The target is a DUF3509 domain-containing protein from Halopseudomonas.

Target sequence: MIRLTAVSQQLLAHQLKSPGSFLTVLQRHTGERIRALLTTERQGDRISLTLRAHGTVNSTSLPAKQAETTLKRRAQRWIEDCANGRLECAA

Starting antibody Fv, numbered sequentially along each chain: VH: QVQLVQSGAEVKKPGSSVKVSCKASGGSFDLSAISWVRQAPGQGLEYLGEVINQTGETNYNKKFKGRVTITADKSTSTAYMELSSLRSEDTAVYYCARDKVSEEYIDFGFAYWGQGTMVTVSS VL: DVVMTQSPLSLPVTLGQPASISCRSSQSLLKSLLLGQLNWFQQRPGQSPRRLIYKVSNRSSGVPDRFSGSGSGTDFTLKISRVEAEDVGVYYCMQNQHSPDTFGQGTKLEIK

The predicted pose of the binder on its target:
């Protein structure tokens, strides 16, 4: 199981308020850290999230109108689902 | 244009430590990781570990049993690899390598390599 | 650790002819959204390694299209469609999906 580090969870909360591109760090259950570039962008009533790593790209869109903690939790879940192979990748 | 320049060759005695520097220029240092790979004379390549420059977080090859420490200094765009308790079998060329990362390109691998630093461990 | 086994270890080739290098991993290397896979490096005599291919089949910037990578699972191949004099050197495969990253033992390509 691969999970966001505590530092990257805090950065995620900031990045959802201030769109841009930052490294997001995850950790394998064995302790190894992995990276992805997370890009966030406000597009009307939605926030676009894009993860890039090793030549792959995966994107999603979340409603912007919701509590900050709910938005962060949904974004974090999506990122972790990508890392654990629970989502189909757009090529 | 990304360029990695390493510190000069070193001769060390067994039991001592060596610290090799790798200064990066070009590209986004903060969005990159710096990896370290060594090559003993006439031998293949061996991964030591990496540092994620944005956070200072590291990954190490367990083979080195805590003898390796890798750090990054964002203010100088320089990474360091320190290997302690040196043995003669640590004699090798030590390379740093960097991924290719920008806001539009994500290529987490050993896209760019330094010139190498020869470390000789002899009594 | 994942063992990467290359074949052949020595590869003499006539200029202009194709060359093929095999790499086998002791564990499967699957497509992943966030993890690496199989990569190929070239080391010319007296030089630092240079990456040719990442994630099985993607050529790095500046790498001629005569180089191609393919494979899946545990079996991977680097092909050079027409060998040129500048291709002399040692070729390494490397996996970056399982900790730690590991390299094959190398294949020395020579012009005969």
């Amino acid at each position: 199981m691969i999970r966001l580090t505590a530092v990257s969870q805090q950065l995620l909360a900031h990045q959802l308020k201030s769109p841009g591109s930052f490294l997001t760090v995850l950790q394998r259950h064995t302790g190894e850290r992995i990276r992805a570039l997370l890009t966030t962008e406000r597009q009307g009533d939605r926030i676009s999230l894009t993860l890039r790593a090793h030549g792959t790209v995966n994107s999603t869109s979340l409603p912007a109108k919701q509590a900050e903690t709910t938005l962060k939790r949904r974004a974090q879940r999506w990122i972790e689902d990508c890392a654990n192979g629970r989502l189909e990748c757009a090529a | 244009q990304v360029q990695l320049v390493q510190s000069g060759a070193e001769v060390k005695k067994p039991g001592s430590s060596v610290k090799v520097s790798c200064k990066a220029s070009g590209g986004s240092f903060d969005l990159s990781a710096i990896s370290w790979v060594r090559q003993a004379p006439g031998q293949g390549l061996e991964y030591l570990g990496e540092v994620i420059n944005q956070t200072g977080e590291t990954n190490y090859n367990k083979k080195f049993k805590g003898r390796v420490t890798i750090t990054a200094d964002k203010s100088t765009s320089t990474a360091y690899m320190e290997l302690s308790s040196l043995r003669s079998e640590d004699t090798a060329v030590y390379y740093c390598a960097r991924d290719k990362v920008s806001e539009e390109y994500i290529d987490f691998g050993f896209a760019y390599w330094g010139q190498g630093t020869m470390v000789t461990v002899s009594s | 650790d994942v063992v990467m086994t290359q074949s052949p270890l020595s590869l003499p080739v006539t200029l202009g002819q194709p060359a093929s290098i095999s790499c086998r991993s002791s564990q499967s290397l699957l497509k992943s959204l966030l993890l690496g896979q199989l990569n190929w490096f070239q080391q010319r005599p007296g030089q630092s390694p240079r990456r040719l291919i990442y994630k099985v089949s993607n050529r790095s910037s500046g790498v001629p299209d005569r180089f191609s990578g393919s494979g899946s699972g545990t079996d991977f191949t680097l092909k050079i469609s027409r060998v040129e004099a500048e291709d002399v050197g040692v070729y390494y495969c490397m996996q970056n999906q399982h900790s730690p990253d590991t390299f094959g033992q190398g294949t020395k390509l020579e012009i005969k």

All structures here are computed models, and all binding outcomes are predictions, not measurements.

## Trial 1

Do heavy E50L and F108R make a weaker or stronger partner for the target?

Prediction: Much weaker. Heavy F108 normally nestles among target L23, R35, A36, A53 and H54, while heavy E50 only grazes the target. An arginine beside target R35 may be repelled, but the variant yields no reliable binding pose to inspect. The starting design remains the incumbent.

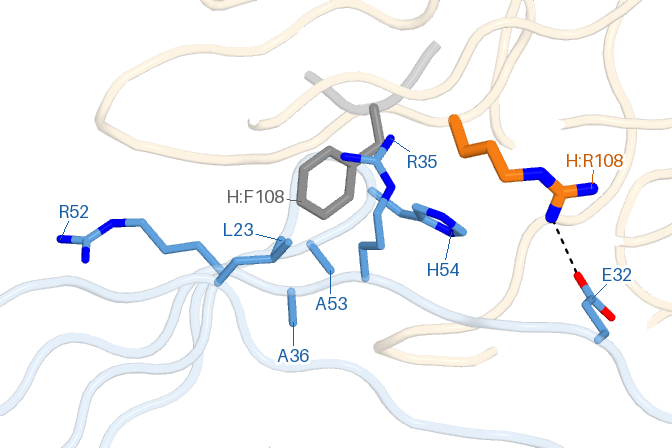
Heavy F108R near target L23, R35 and H54, with the old side chain gray, the new one orange and the target blue. Here and below, any dashes link polar atoms that lie close in one sampled model; the text follows the consensus of the predictions, so the two can differ.

## Trial 2

Should heavy I106V with light L33Y keep, gain or lose binding?

Prediction: Likely gain it. Heavy V106 retains target L37 and R52, adds A53, and forms backbone hydrogen bonds with H54 and G55, perhaps because a smaller side chain lets the loop approach. Light Y33 trades target C82 for N58. Either substitution could be responsible, and both enter the incumbent.

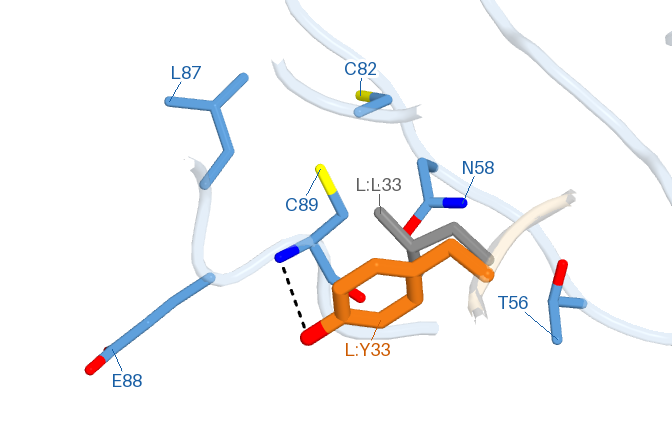
Light L33Y beside target T56, N58, C82 and C89.

## Trial 3

What happens to affinity with heavy D99N, E103R and V106T?

Prediction: It falls sharply. Neutralizing heavy D99 removes its salt bridge to target R35. Heavy R103 loses a backbone hydrogen bond to target R52, and the more polar heavy T106 lets go of target A53 and G55. Any of these losses could contribute.

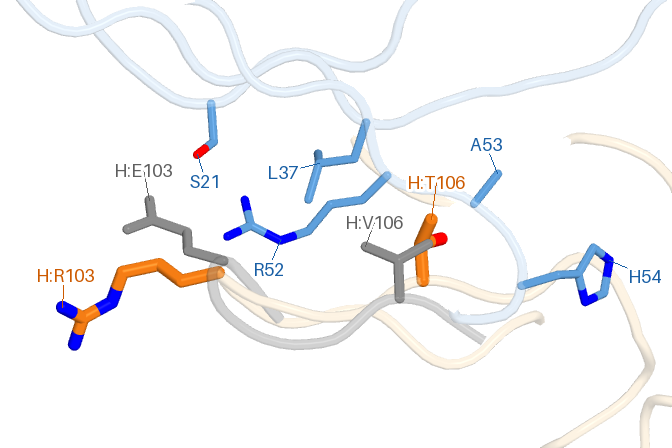
Heavy V106T and E103R near target S21, L37 and R52.

## Trial 4

Is heavy L31I with light L35S worth synthesizing for tighter binding?

Prediction: Probably not; binding looks unchanged. Heavy I31 firms up contact with target S21 and L37, while light S35 exchanges packing against target R28 and I34 for a hydrogen bond to E32. Gains and losses may cancel, and the incumbent stays.

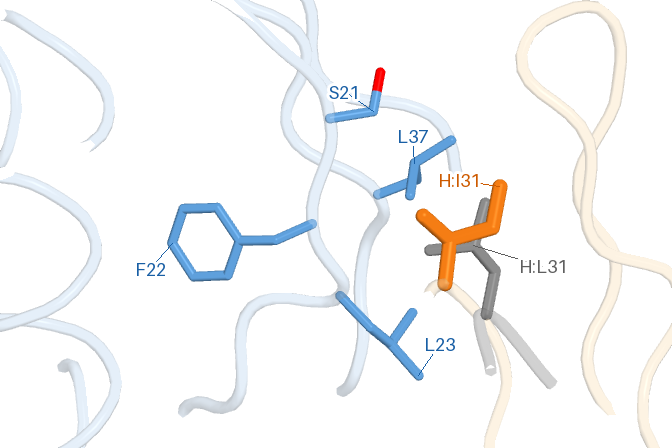
Heavy L31I beside target S21 and L37.

## Trial 5

How do heavy I52L, heavy F108Y and light Y33V affect the favorability of binding?

Prediction: It goes down. Heavy L52 adds target V25 and R33, and light V33 adds target C82, but heavy Y108 loses target L23. The added hydroxyl may suit that partly nonpolar site poorly.

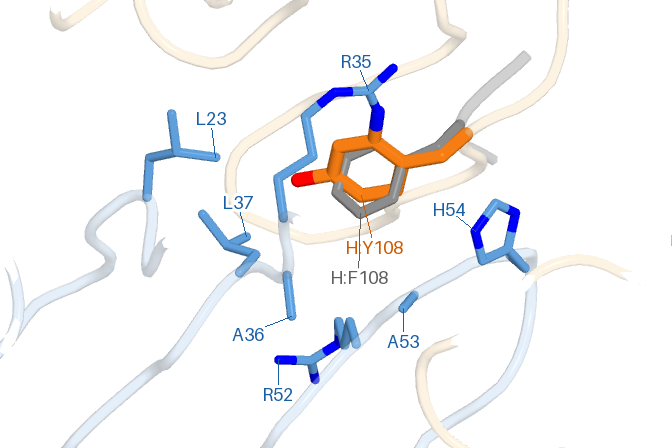
Heavy F108Y among target L23, R35, A36 and H54.

## Trial 6

Is the combination of heavy D99N, heavy E103F and light L34S enhancing, neutral or detrimental?

Prediction: Strongly detrimental. The substitutions remove the charge that pairs with target R35, a glutamate lying against target S21, and a leucine touching target A36, C82 and A83. The variant cannot be placed reliably, so its new contacts are unknown.

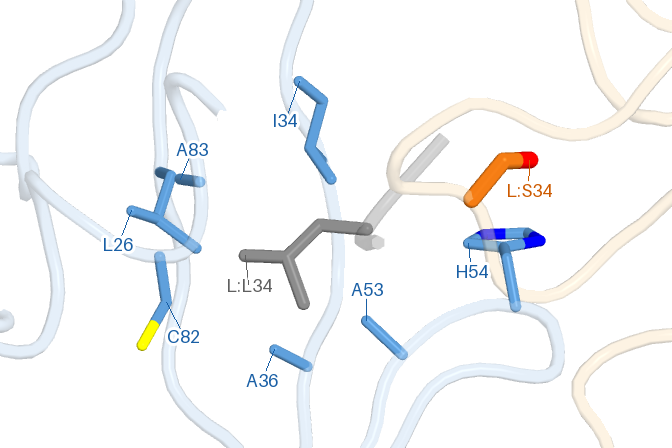
Light L34S near target A36, C82 and A83.

## Trial 7

Is the antibody a weaker or stronger partner with heavy V106E, heavy F108Y and light L35Q?

Prediction: Far weaker, it appears. Heavy E106 keeps only target R52, and heavy Y108 loses target L23, R35 and A36. Both give up backbone hydrogen bonds. New hydrogen bonds from light Q35 to target R28 and A83 apparently cannot offset that loosening.

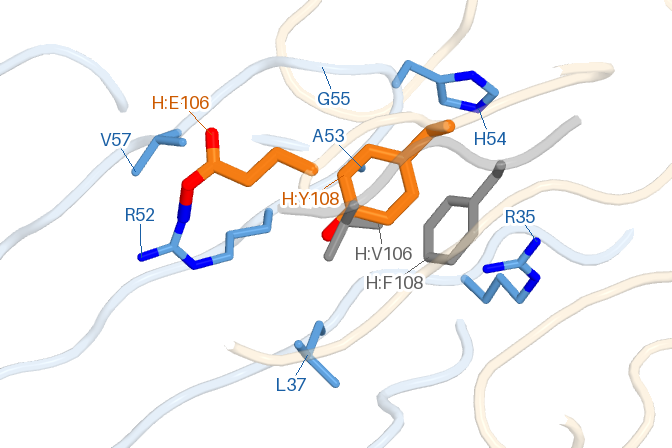
Heavy F108Y and V106E near target R35, L37, R52 and H54.

## Trial 8

Would heavy A33I with light L34G and L35G keep, gain or lose binding?

Prediction: Likely gain it. Heavy I33 rests against target R35, which alanine scarcely reached. The glycines surrender the leucines' packing, and the antibody shifts. Light Y33 now lies among target I34, L51, A53, C82 and A83, suggesting that trimming its neighbors makes room for the ring. All three substitutions join the incumbent, their individual shares unknown.

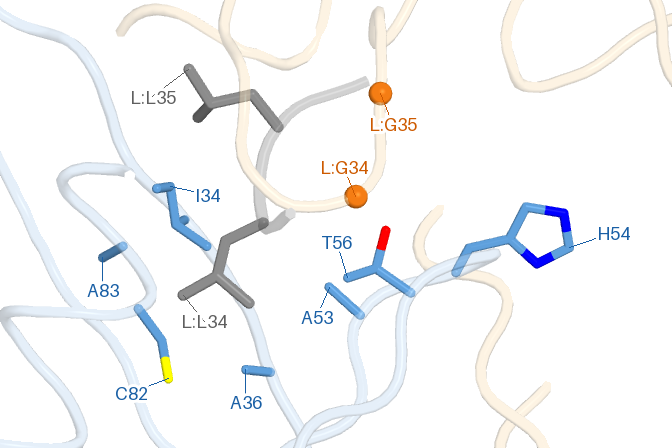
Light L34G and L35G near target I34, A36, C82 and A83.

## Trial 9

Where does affinity go with heavy Y105S, heavy F110I and light Y33N?

Prediction: It drops steeply. Light N33 merely brushes target G55 and T56, giving up tyrosine's broad packing and its hydrogen bond to target N58. That is a plausible cause, although the two heavy positions, which lack stable target contacts before and after, could support loop shape.

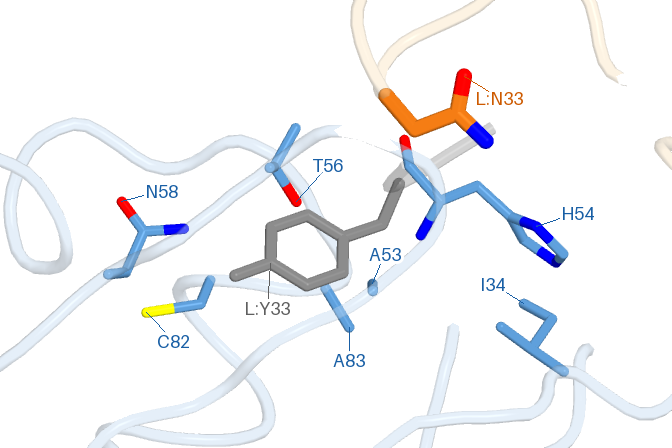
Light Y33N among target I34, A53, N58 and C82.

## Trial 10

If tighter binding is the goal, is heavy E103R with light G34L worth making?

Prediction: No, it probably binds worse. Both positions go from glancing to firm contact: heavy R103 forms a salt bridge with target E41, and light L34 meets target I34 and A53. However, light Y33 loses target I34 and L51, so the leucine may compete with it for space.

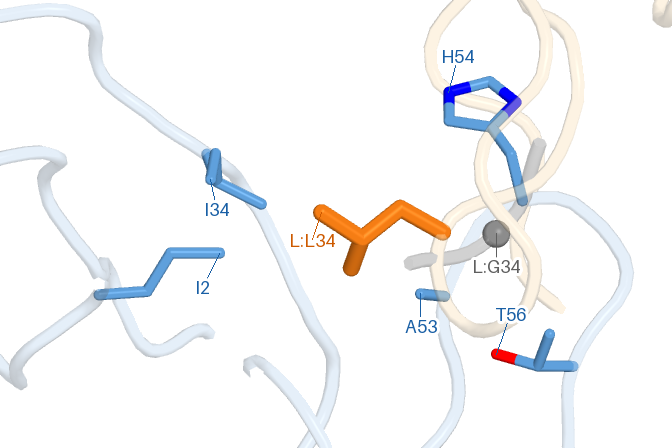
Light G34L beside target I34 and A53.

## Trial 11

How does the favorability of binding respond to heavy I33Y, S102V and F108Y?

Prediction: It goes far down. Heavy Y33 gains target L23, while heavy Y108 trades target L23 and A36 for H54. Heavy V102 loses a faint touch on target L37. The two tyrosines may crowd each other around target R35.

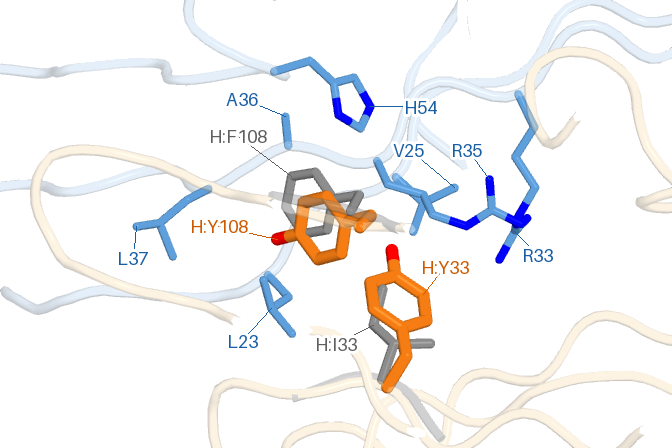
Heavy F108Y and I33Y around target L23, R35 and A36.

## Trial 12

Do heavy E57M, light G34Q and light S99T together count as enhancing, neutral or detrimental?

Prediction: Detrimental. Heavy M57 loses glutamate's hydrogen bond to target T5, and light T99 slips off target R33. Light Q34 adds hydrogen bonds to the target backbone at R33 and R35, seemingly too little compensation.

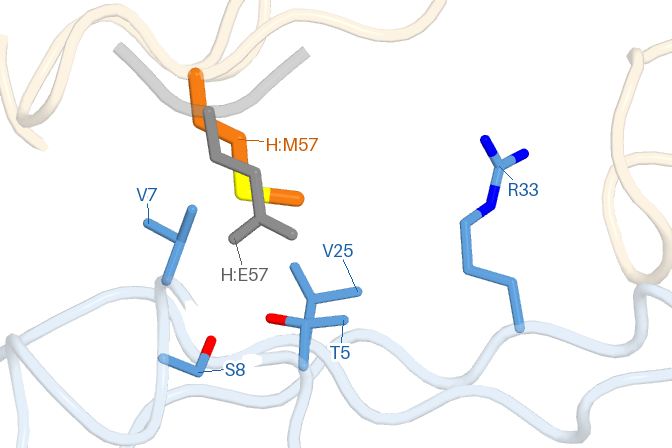
Heavy E57M near target T5, V7 and V25.

## Trial 13

Do heavy L31R, S32A and V106I give a weaker or stronger partner?

Prediction: Much weaker. Heavy R31 still touches target S21, heavy A32 still skims target L23, and heavy I106 adds target H54 to valine's contacts. These contacts do not explain the drop.

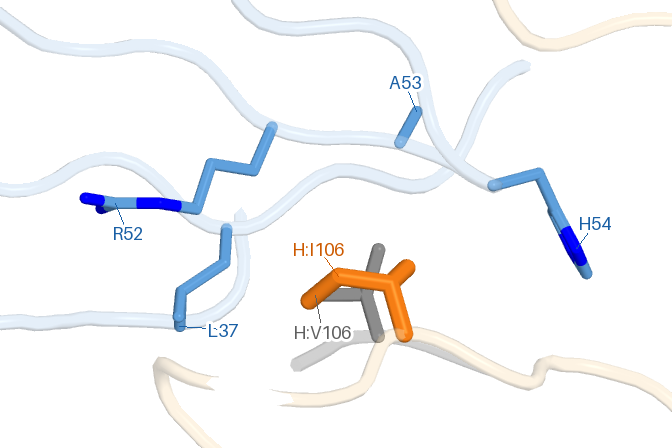
Heavy V106I beside target L37, R52, A53 and H54.

## Trial 14

Is binding kept, gained or lost with heavy L31M, heavy Y105S and light G34E?

Prediction: Likely lost, by a wide margin. Heavy M31 keeps target S21, and light E34 gains a salt bridge to target R35, though light S99 loses target R33. Heavy position 105 still makes no lasting contact. Altered loop shape or the cost of burying a charge might be responsible.

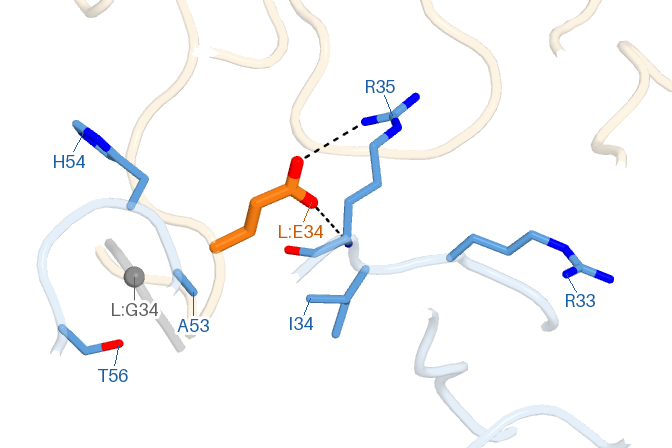
Light G34E near target R33, I34 and R35.

## Trial 15

Does heavy T55I with light G34L and S99Q merit synthesis as a tighter binder?

Prediction: No, it probably binds far worse. Heavy I55 adds target F22, and light L34 reaches the nonpolar patch that light Y33 occupies in the incumbent. Hydrogen bonds disappear between light position 99 and target G31, and between heavy E57 and target T5, possibly outweighing the extra packing.

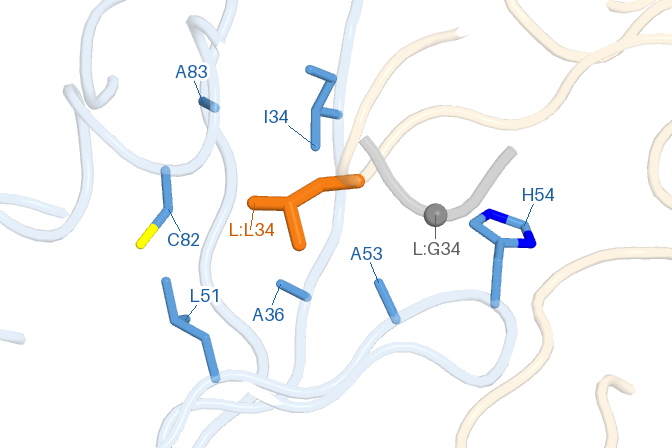
Light G34L among target I34, L51, C82 and A83.

## Trial 16

What happens to affinity when heavy L31H and F108T are introduced?

Prediction: It falls a long way. Heavy H31 gains a hydrogen bond to the backbone of target S21, but heavy T108 holds only target R35, losing L23 and A36. Threonine is probably too small to replace the ring.

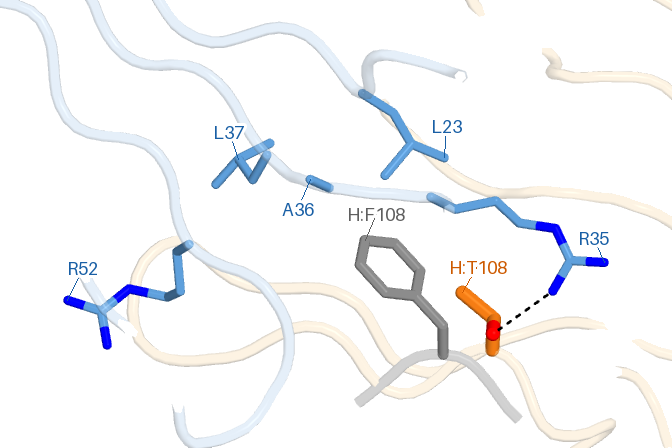
Heavy F108T near target L23, R35 and A36.

## What the target wants

The best design comes from trial 8 and is predicted to bind far better than the start. It carries heavy A33I and I106V with light L33Y, L34G and L35G.

Final sequence: VH: QVQLVQSGAEVKKPGSSVKVSCKASGGSFDLSIISWVRQAPGQGLEYLGEVINQTGETNYNKKFKGRVTITADKSTSTAYMELSSLRSEDTAVYYCARDKVSEEYVDFGFAYWGQGTMVTVSS VL: DVVMTQSPLSLPVTLGQPASISCRSSQSLLKSYGGGQLNWFQQRPGQSPRRLIYKVSNRSSGVPDRFSGSGSGTDFTLKISRVEAEDVGVYYCMQNQHSPDTFGQGTKLEIK

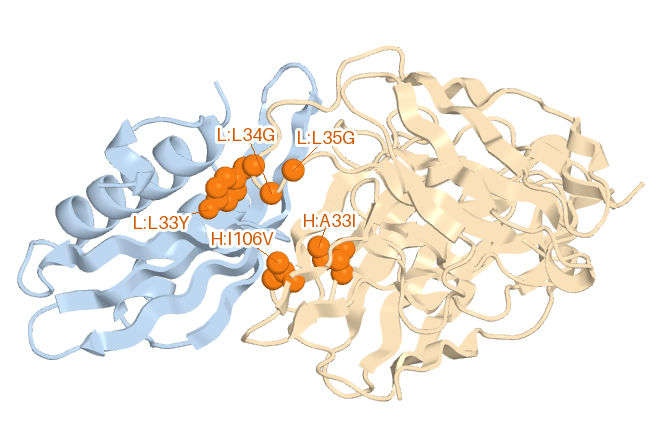
The final complex, with the target pale blue, the binder pale orange and side chains that differ from the start as orange spheres.

The predictions favor two aromatic anchors: heavy F108 against target L23, R35 and A36, and light Y33 in the patch around target I34, L51 and C82. They favor glycines at light 34 and 35 beside that tyrosine, along with nonpolar packing from heavy I33 on target R35 and heavy V106 on target L37, R52 and A53.

Acidic side chains complete the modeled interface. Heavy E50 pairs with target R33 and R35, light D101 pairs with target R35, and heavy E57 hydrogen-bonds to target T5.

Because substitutions always come in groups, the warnings are inferences. Every variant that replaces heavy F108, D99, E103 or Y105, shrinks light Y33, or enlarges light G34 is predicted to bind worse. The predictions favor preserving these residues over adding contacts at their expense.